Interviewer: The target is a DUF4440 domain-containing protein from Alphaproteobacteria: MKQDLELIRGLEEELFKPSVRASPEALDRLLADGFVEFGRSGGVYEKAAVIRSLVGDSSEQRDVPAARDFVLRSLADDVVLLTYLSFRVANGREERHTLRSSIWRFIDGRWQMVFHQGTPAGPQT

The starting minibinder is: SEERRRRLEEELRREMRDLVEDNRFELRGMDASSPEGRRQIARLLARKPYARYLARTFARRLGMSEEEYVDALAEVVEEYFRERQ

Here is the predicted structure of the unmutated complex.
């Protein structure tokens, strides 16, 4: 199985797309059954809750999350860690900076996200 | 020093808006249209780990009491939901 940055980054960025965020079926394919997320505010969410939140939120007109500084690290032949900085552009400014980490695992012939964590970076300037 | 204080207040309120937004799905069904409902929302949000960090980092430096912090957060809740009308 191939572990390259463009492949895994592309899968991560699928989760940014409004069409994917609105589709329980697409989300179900990208998130592993045991998926867990630690949210920016310190909450812990499992796959079903995350899908409900994303789908329930999909009707709002919002800027799509942006990201940069992607780094991929191999943890095992079938496990990778992806880290990056996410943010929102509002009125020409970057806001809501968040350090992100995702663990992807190759399961049933495809990469699936098993873990995600967001940590507010804050305006440390 | 007044300019620095104003900047800290602006940063805190921006962080509070992000806190509301990050938890908006959990806030569904709560009453953001009344002062008491907004205070209940603010108290719920204030218990989140990140809100405790904001209180320790910003509110203490600004000399805010716990109730003043909750009141400020309730104001941000009102602004957030009003802007989305």
């Amino acid at each position: 199985m191939k572990q390259d940055l463009e492949l895994i980054r592309g899968l991560e960025e699928e989760l940014f797309k409004p069409s994917v965020r609105a589709s329980p079926e697409a989300l179900d394919r990208l998130l592993a059954d045991g998926f867990v997320e630690f949210g920016r505010s310190g909450g812990v969410y499992e796959k079903a809750a995350v899908i409900r939140s994303l789908v329930g939120d999909s009707s709002e007109q919002r800027d799509v999350p942006a990201a940069r500084d992607f780094v991929l690290r191999s943890l095992a032949d079938d496990v990778v860690l992806l880290t990056y900085l996410s943010f929102r552009v509002a009125n020409g400014r970057e806001e809501r900076h968040t350090l992100r980490s995702s663990i992807w695992r190759f399961i049933d012939g495809r990469w699936q996200m098993v873990f995600h964590q967001g940590t507010p970076a804050g305006p440390q300037t | 020093s007044e300019e620095r204080r104003r900047r800290l207040e602006e940063e805190l309120r921006r962080e509070m808006r992000d806190l509301v937004e990050d938890n908006r799905f959990e806030l569904r069904g709560m009453d953001a249209s009344s002062p008491e409902g907004r205070r209940q929302i603010a108290r719920l949000l204030a218990r989140k780990p990140y809100a405790r960090y904001l209180a320790r980092t910003f509110a203490r430096r600004l000399g805010m009491s716990e109730e003043e912090y909750v009141d400020a957060l309730a104001e941000v809740v009102e602004e957030y939901f009003r802007e989305r009308q």

Where do they meet?

Designer: The binder's first helix faces target R40, S41, S53, D57, R88 and R96, while the start of its third lies against target S41, G42 and P120. Every structure and effect here comes from a prediction model, with nothing measured. Mutations are always in the binder, and each mutant is compared with the reference, the best design so far.

Interviewer: N23, in the first helix, hydrogen-bonds to target S41. Is N23->T an upgrade?

Designer: No, a predicted downgrade, with no reliable binding pose. Branched threonine may place its polar group poorly for that bond.

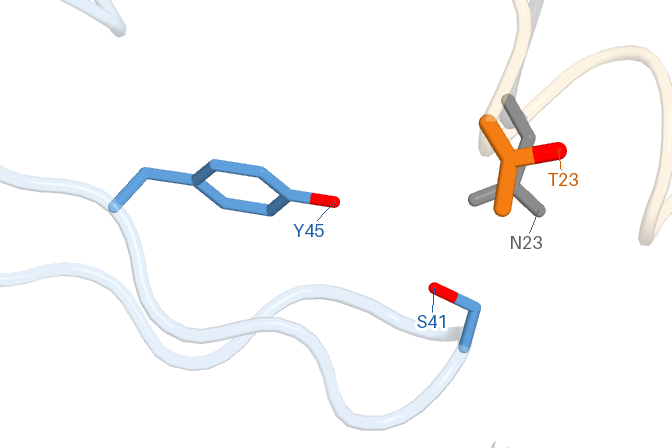
N23->T near target S41 and Y45, with the old side chain gray, the new one orange and target residues blue. Only one of the repeated predictions is pictured each time, with dashes for its possible hydrogen bonds; the description keeps to bonds found in a majority of the models.

Interviewer: E11, earlier in that helix, grazes target P123. Will the target be bound less tightly after E11->W?

Designer: No, about equally tightly in the model. Tryptophan rests against that proline and binder D18 gains a salt bridge to target R40, to no evident benefit. The reference stays.

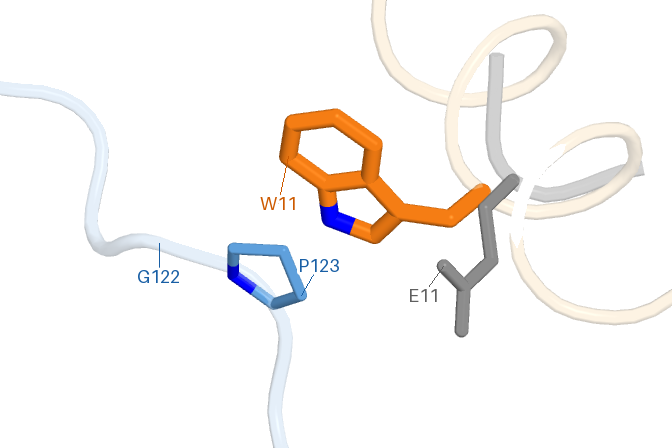
E11->W near target G122 and P123.

Interviewer: Suppose the reference acquires N23->Y, F25->D and Y53->R. N23 bonds to target S41, F25 lies against target R52 and S53, and Y53 has no steady contact. Which way would binding move?

Designer: Downward, most likely. Y23 bonds to the backbone of target S41, D25 bonds to target S53, and R53 skims target P123. The new bonds may not repay the loss of phenylalanine's packing.

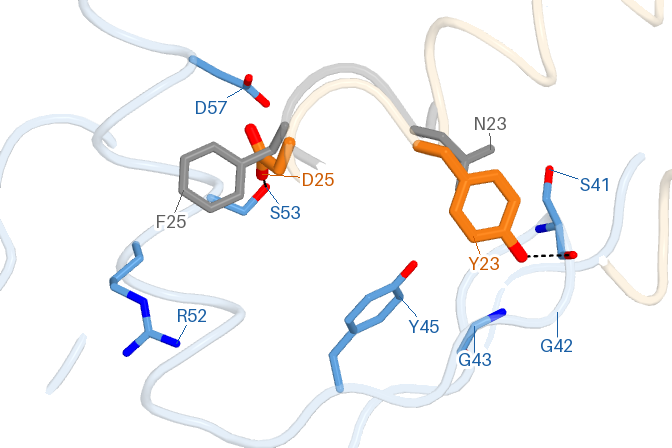
N23->Y and F25->D near target S41, Y45, R52 and S53.

Interviewer: Is it deleterious to combine N23->Y and F25->D with M16->K, where the methionine has no steady target contact?

Designer: Yes, deleterious by prediction, and the pose becomes uncertain. The pair shared by both mutants is suspect, though never tested alone.

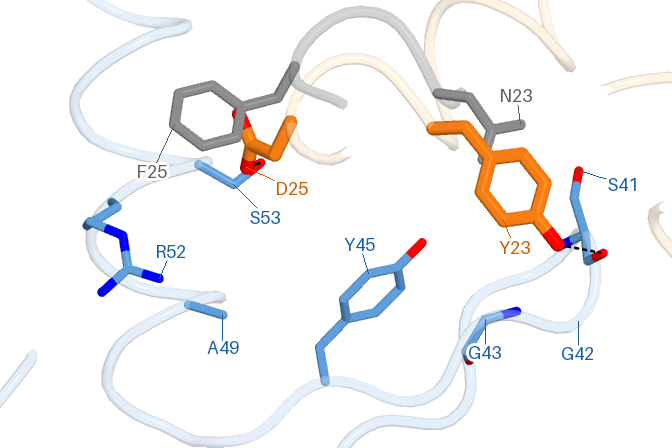
N23->Y and F25->D near target S41, Y45, R52 and S53.

Interviewer: E21 and E26 brush target R88 and Y45 respectively, and F25 lies against target R52 and S53. Is E21->D with F25->H and E26->D an upgrade?

Designer: Yes, a predicted upgrade, and the new reference. D21 forms salt bridges with target R62 and R96. H25 still packs against target S53 and hydrogen-bonds to its backbone and to target D57, while D26 bonds to target Y45. Shorter acids and a polar ring seem to suit this surface, though the credit can't be divided.

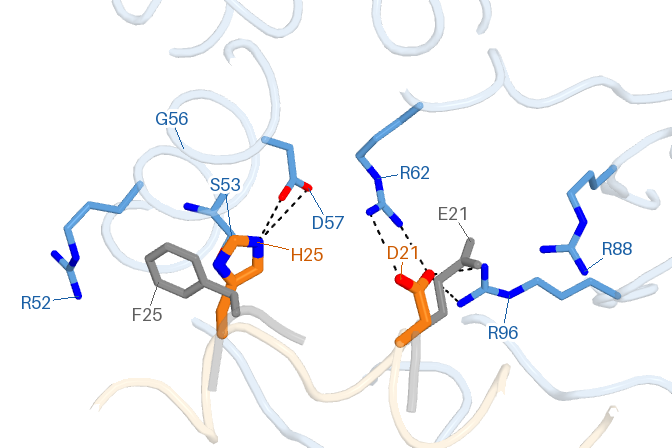
F25->H and E21->D near target S53, D57, R62 and R96.

Interviewer: D18 pairs with target R88, D21 with target R62 and R96, and R24 with target D57. Will binding be less tight after D18->P, D21->L and R24->E?

Designer: Yes, far less tight by prediction, with no dependable pose. These salt bridges all lose their binder-side charge, and proline may also distort the helix.

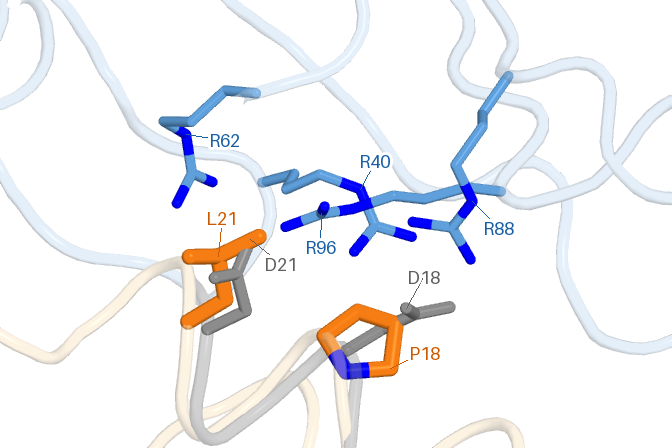
D18->P and D21->L, overlaid on the reference pose, near target R40, R62, R88 and R96.

Interviewer: If D21, between those two arginines, undergoes D21->Y alone, where would binding go?

Designer: Sharply downward, most likely, and the model cannot settle on a pose. That spot appears to need a compact negative charge.

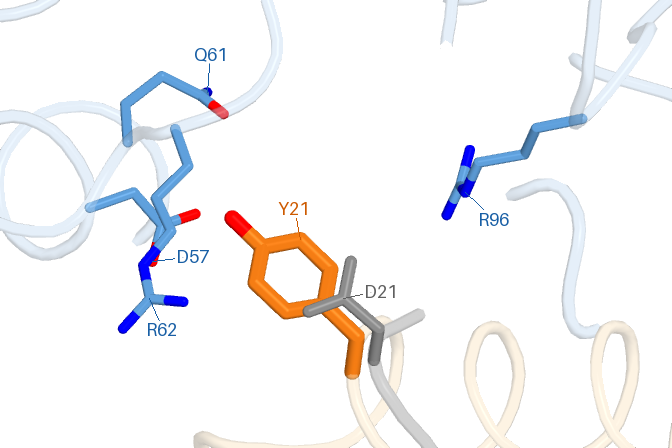
D21->Y near target D57, R62 and R96.

Interviewer: D18 pairs with target R88, H25 bonds to target S53 and D57, and R84, in the fourth helix, sits near the like-charged target R62. Are D18->L, H25->L and R84->K deleterious?

Designer: Yes, severely in the prediction, leaving no trustworthy pose. The leucines cannot make those polar bonds, which is the likeliest cause.

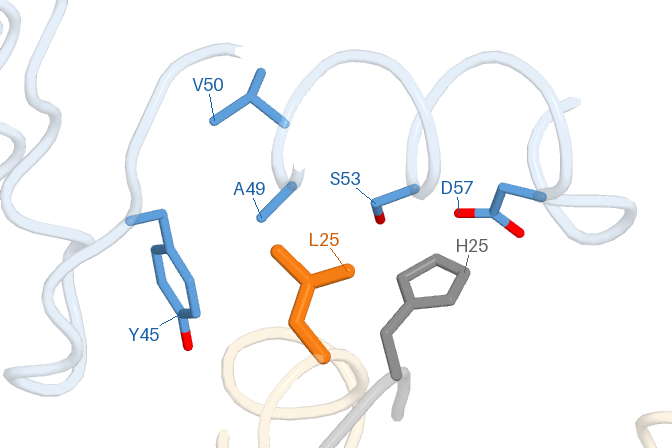
H25->L near target Y45, S53 and D57.

Interviewer: D26 touches and hydrogen-bonds to target Y45. Is D26->W an upgrade?

Designer: No, a large predicted downgrade, without a clear pose. Tryptophan probably crowds the site and cannot replace aspartate as a hydrogen-bond acceptor.

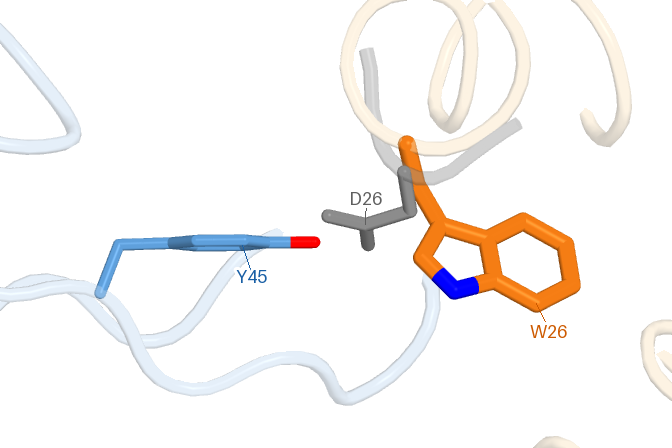
D26->W, overlaid on the reference pose, near target Y45.

Interviewer: K48, in a loop, just reaches target S41. Will the target be bound less tightly after K48->H?

Designer: Yes, much less tightly in the model, which finds no convincing pose. So faint a contact doesn't explain that; length or positive charge may matter here.

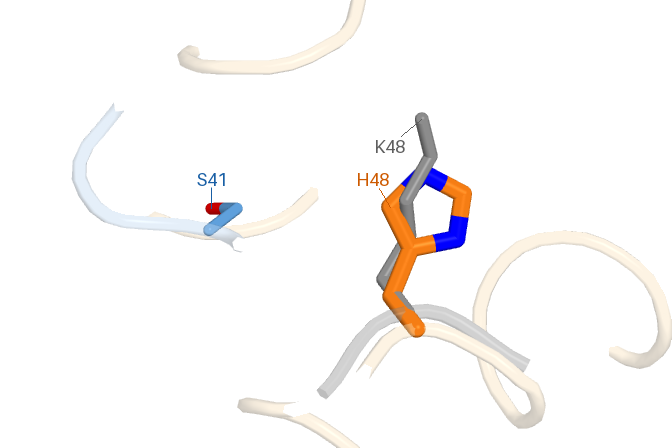
K48->H near target S41.

Interviewer: E11 and E15 rest on target P123, and R24 pairs with target D57. With E11->A, E15->Q and R24->N, which way would binding move?

Designer: Steeply downward, most likely, with the pose in doubt. Losing the salt bridge is a plausible cause, but the other mutations may contribute.

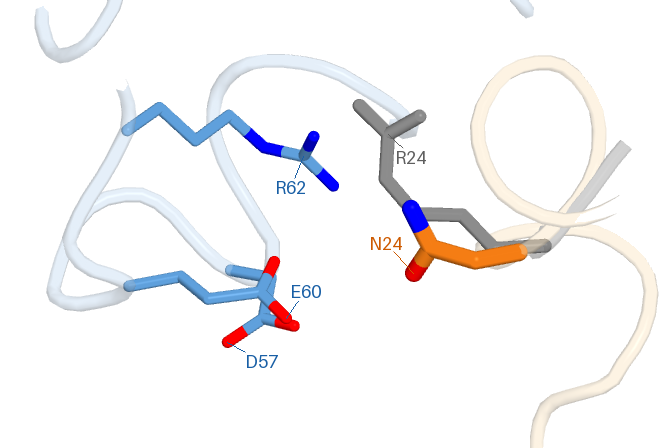
R24->N near target D57, E60 and R62.

Interviewer: Y50, in the third helix, packs against target S41 and P120 and shares a backbone hydrogen bond with that serine. Is Y50->L deleterious?

Designer: Yes, it is predicted to be. Leucine keeps only the packing on target S41. The binder shifts, and its D18 and D21 no longer pack against target R96. The ring probably helps seat the whole interface.

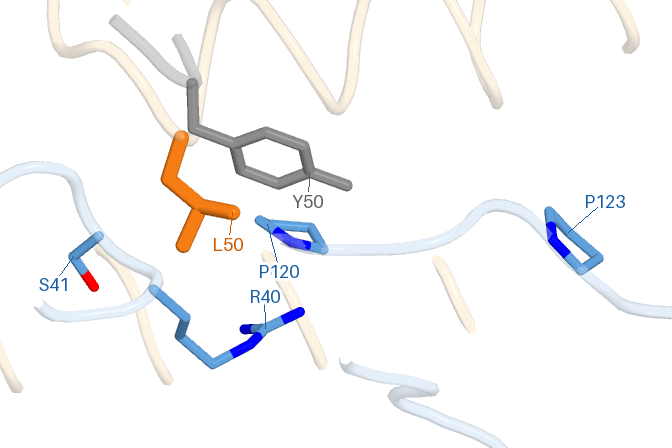
Y50->L near target R40, S41, P120 and P123.

Interviewer: D22 forms salt bridges with target R40 and R96 and bonds to target S41. Is D22->H an upgrade?

Designer: No, a major predicted downgrade, with no secure pose. Two arginines presumably need a negative partner, which histidine cannot be.

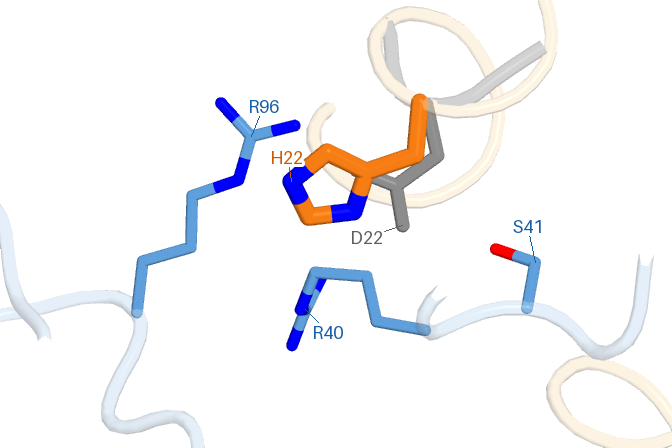
D22->H, overlaid on the reference pose, near target R40, S41 and R96.

Interviewer: K48 grazes target S41, F58 in the third helix rests on target P123, and V70 in the fourth has no steady contact. Will binding be less tight after K48->R, F58->L and V70->I?

Designer: No, tighter by prediction, so this becomes the reference. R48 lightly touches target S41, G42, G43 and Y45, L58 keeps the proline contact, and I70 stays off the target. Binder D22 loses its bond to target S41. Arginine's reach may help, but these contacts don't clearly explain the gain.

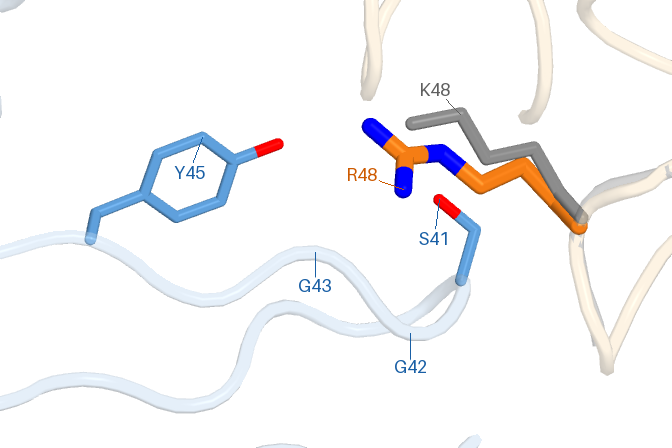
K48->R near target S41, G42, G43 and Y45.

Interviewer: N23 bonds to target S41, H25 lies against target S53, and Y53 now rests on target P123. Where would N23->Y, H25->G and Y53->R take binding?

Designer: Far downward, most likely, with no credible pose. Glycine removes the ring and tends to loosen helices, and every mutant with Y23 so far has ranked lower.

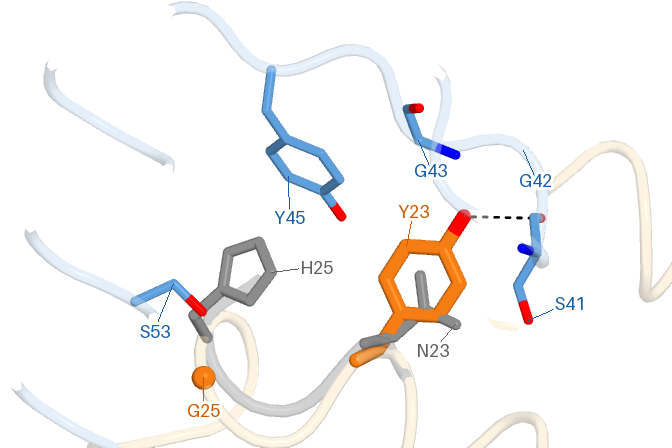
N23->Y and H25->G near target S41, Y45 and S53.

Interviewer: E15 skims target R40, G122 and P123, R24 pairs with target D57, and R28, in a loop, has no steady contact. Are E15->T, R24->E and R28->E deleterious?

Designer: Yes, strongly so in the model, and the pose is unresolved. E24 would face a target aspartate, probably turning attraction into repulsion.

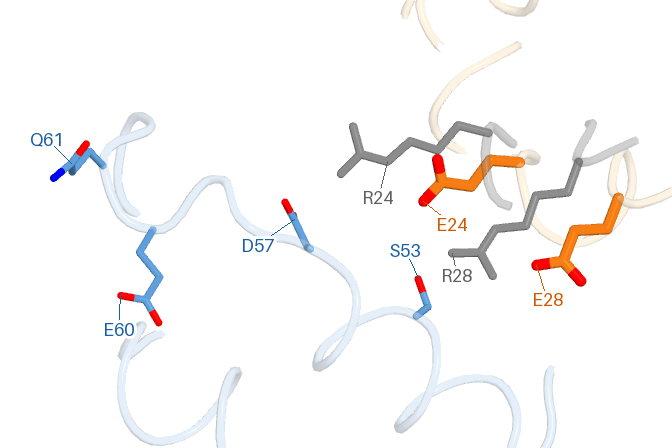
R24->E and R28->E near target S53, D57 and E60.

Interviewer: Take E15->T again, with R48->T and R84->L. R48 brushes target S41 through G43 and Y45, while R84 has no steady contact. An upgrade?

Designer: No, a steep predicted downgrade, lacking a firm pose. That fits a need for a long, positive residue at 48, though E15->T also appears in the previous mutant.

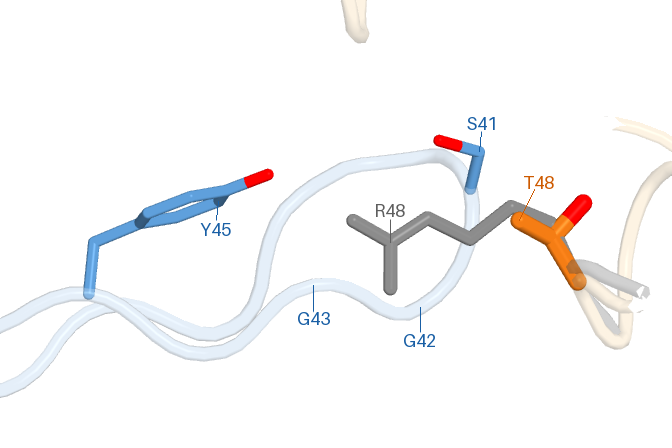
R48->T, overlaid on the reference pose, near target S41, G42, G43 and Y45.

Interviewer: L58 rests on target P123. Will the target be bound less tightly after L58->Q?

Designer: No, about as tightly by prediction, and the reference stays. Glutamine makes no steady contact, suggesting this packing is dispensable.

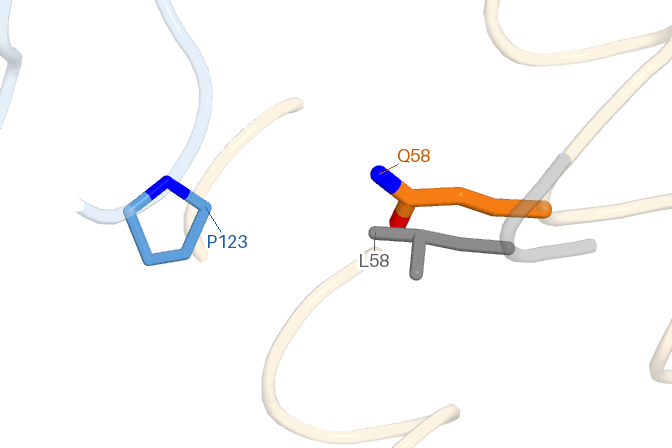
L58->Q near target P123.

Interviewer: N23 still bonds to target S41. If the reference acquires N23->D, which way would binding move?

Designer: Upward, most likely, making this the reference. D23 keeps the bond, and binder L19 now packs against the same serine. Unlike threonine or tyrosine, aspartate preserves asparagine's shape, and its charge may strengthen the bond.

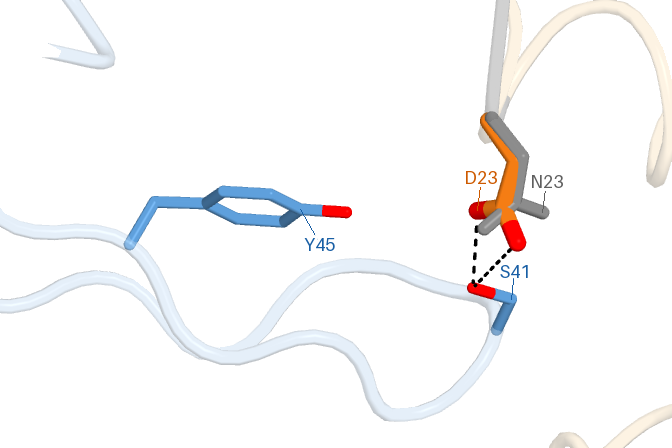
N23->D near target S41 and Y45.

Interviewer: Which design comes out best overall?

Designer: That one, with a confidently modelled interface and far better predicted binding than the start. It carries E21->D, N23->D, F25->H, E26->D, K48->R, F58->L and V70->I: SEERRRRLEEELRREMRDLVDDDRHDLRGMDASSPEGRRQIARLLARRPYARYLARTLARRLGMSEEEYIDALAEVVEEYFRERQ

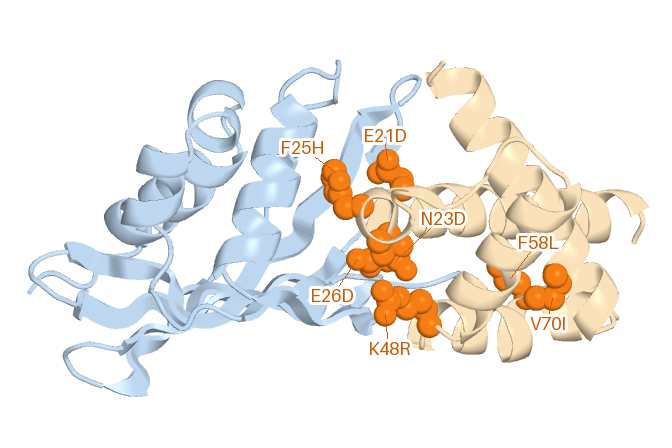
The final complex, with the target pale blue, the binder pale orange and side chains that differ from the start as orange spheres.

Interviewer: What does this target want from a binder?

Designer: The predictions favor an acidic first helix: aspartates at 21 and 22 for target R40, R62 and R96, and at 23 and 26 for hydrogen bonds to target S41 and Y45. They also favor D18 facing target R88, R24 facing target D57, and H25 bonding to target S53 and D57, though those three are only varied alongside other positions. Beyond that helix, they favor a long, positive side chain at 48 and tyrosine at 50, against target S41 and P120.

They disfavor bulky or greasy replacements for the aspartates, an acid at 24, and shorter side chains at 48 or 50. Packing on target P123 from positions 11 and 58 appears to matter little.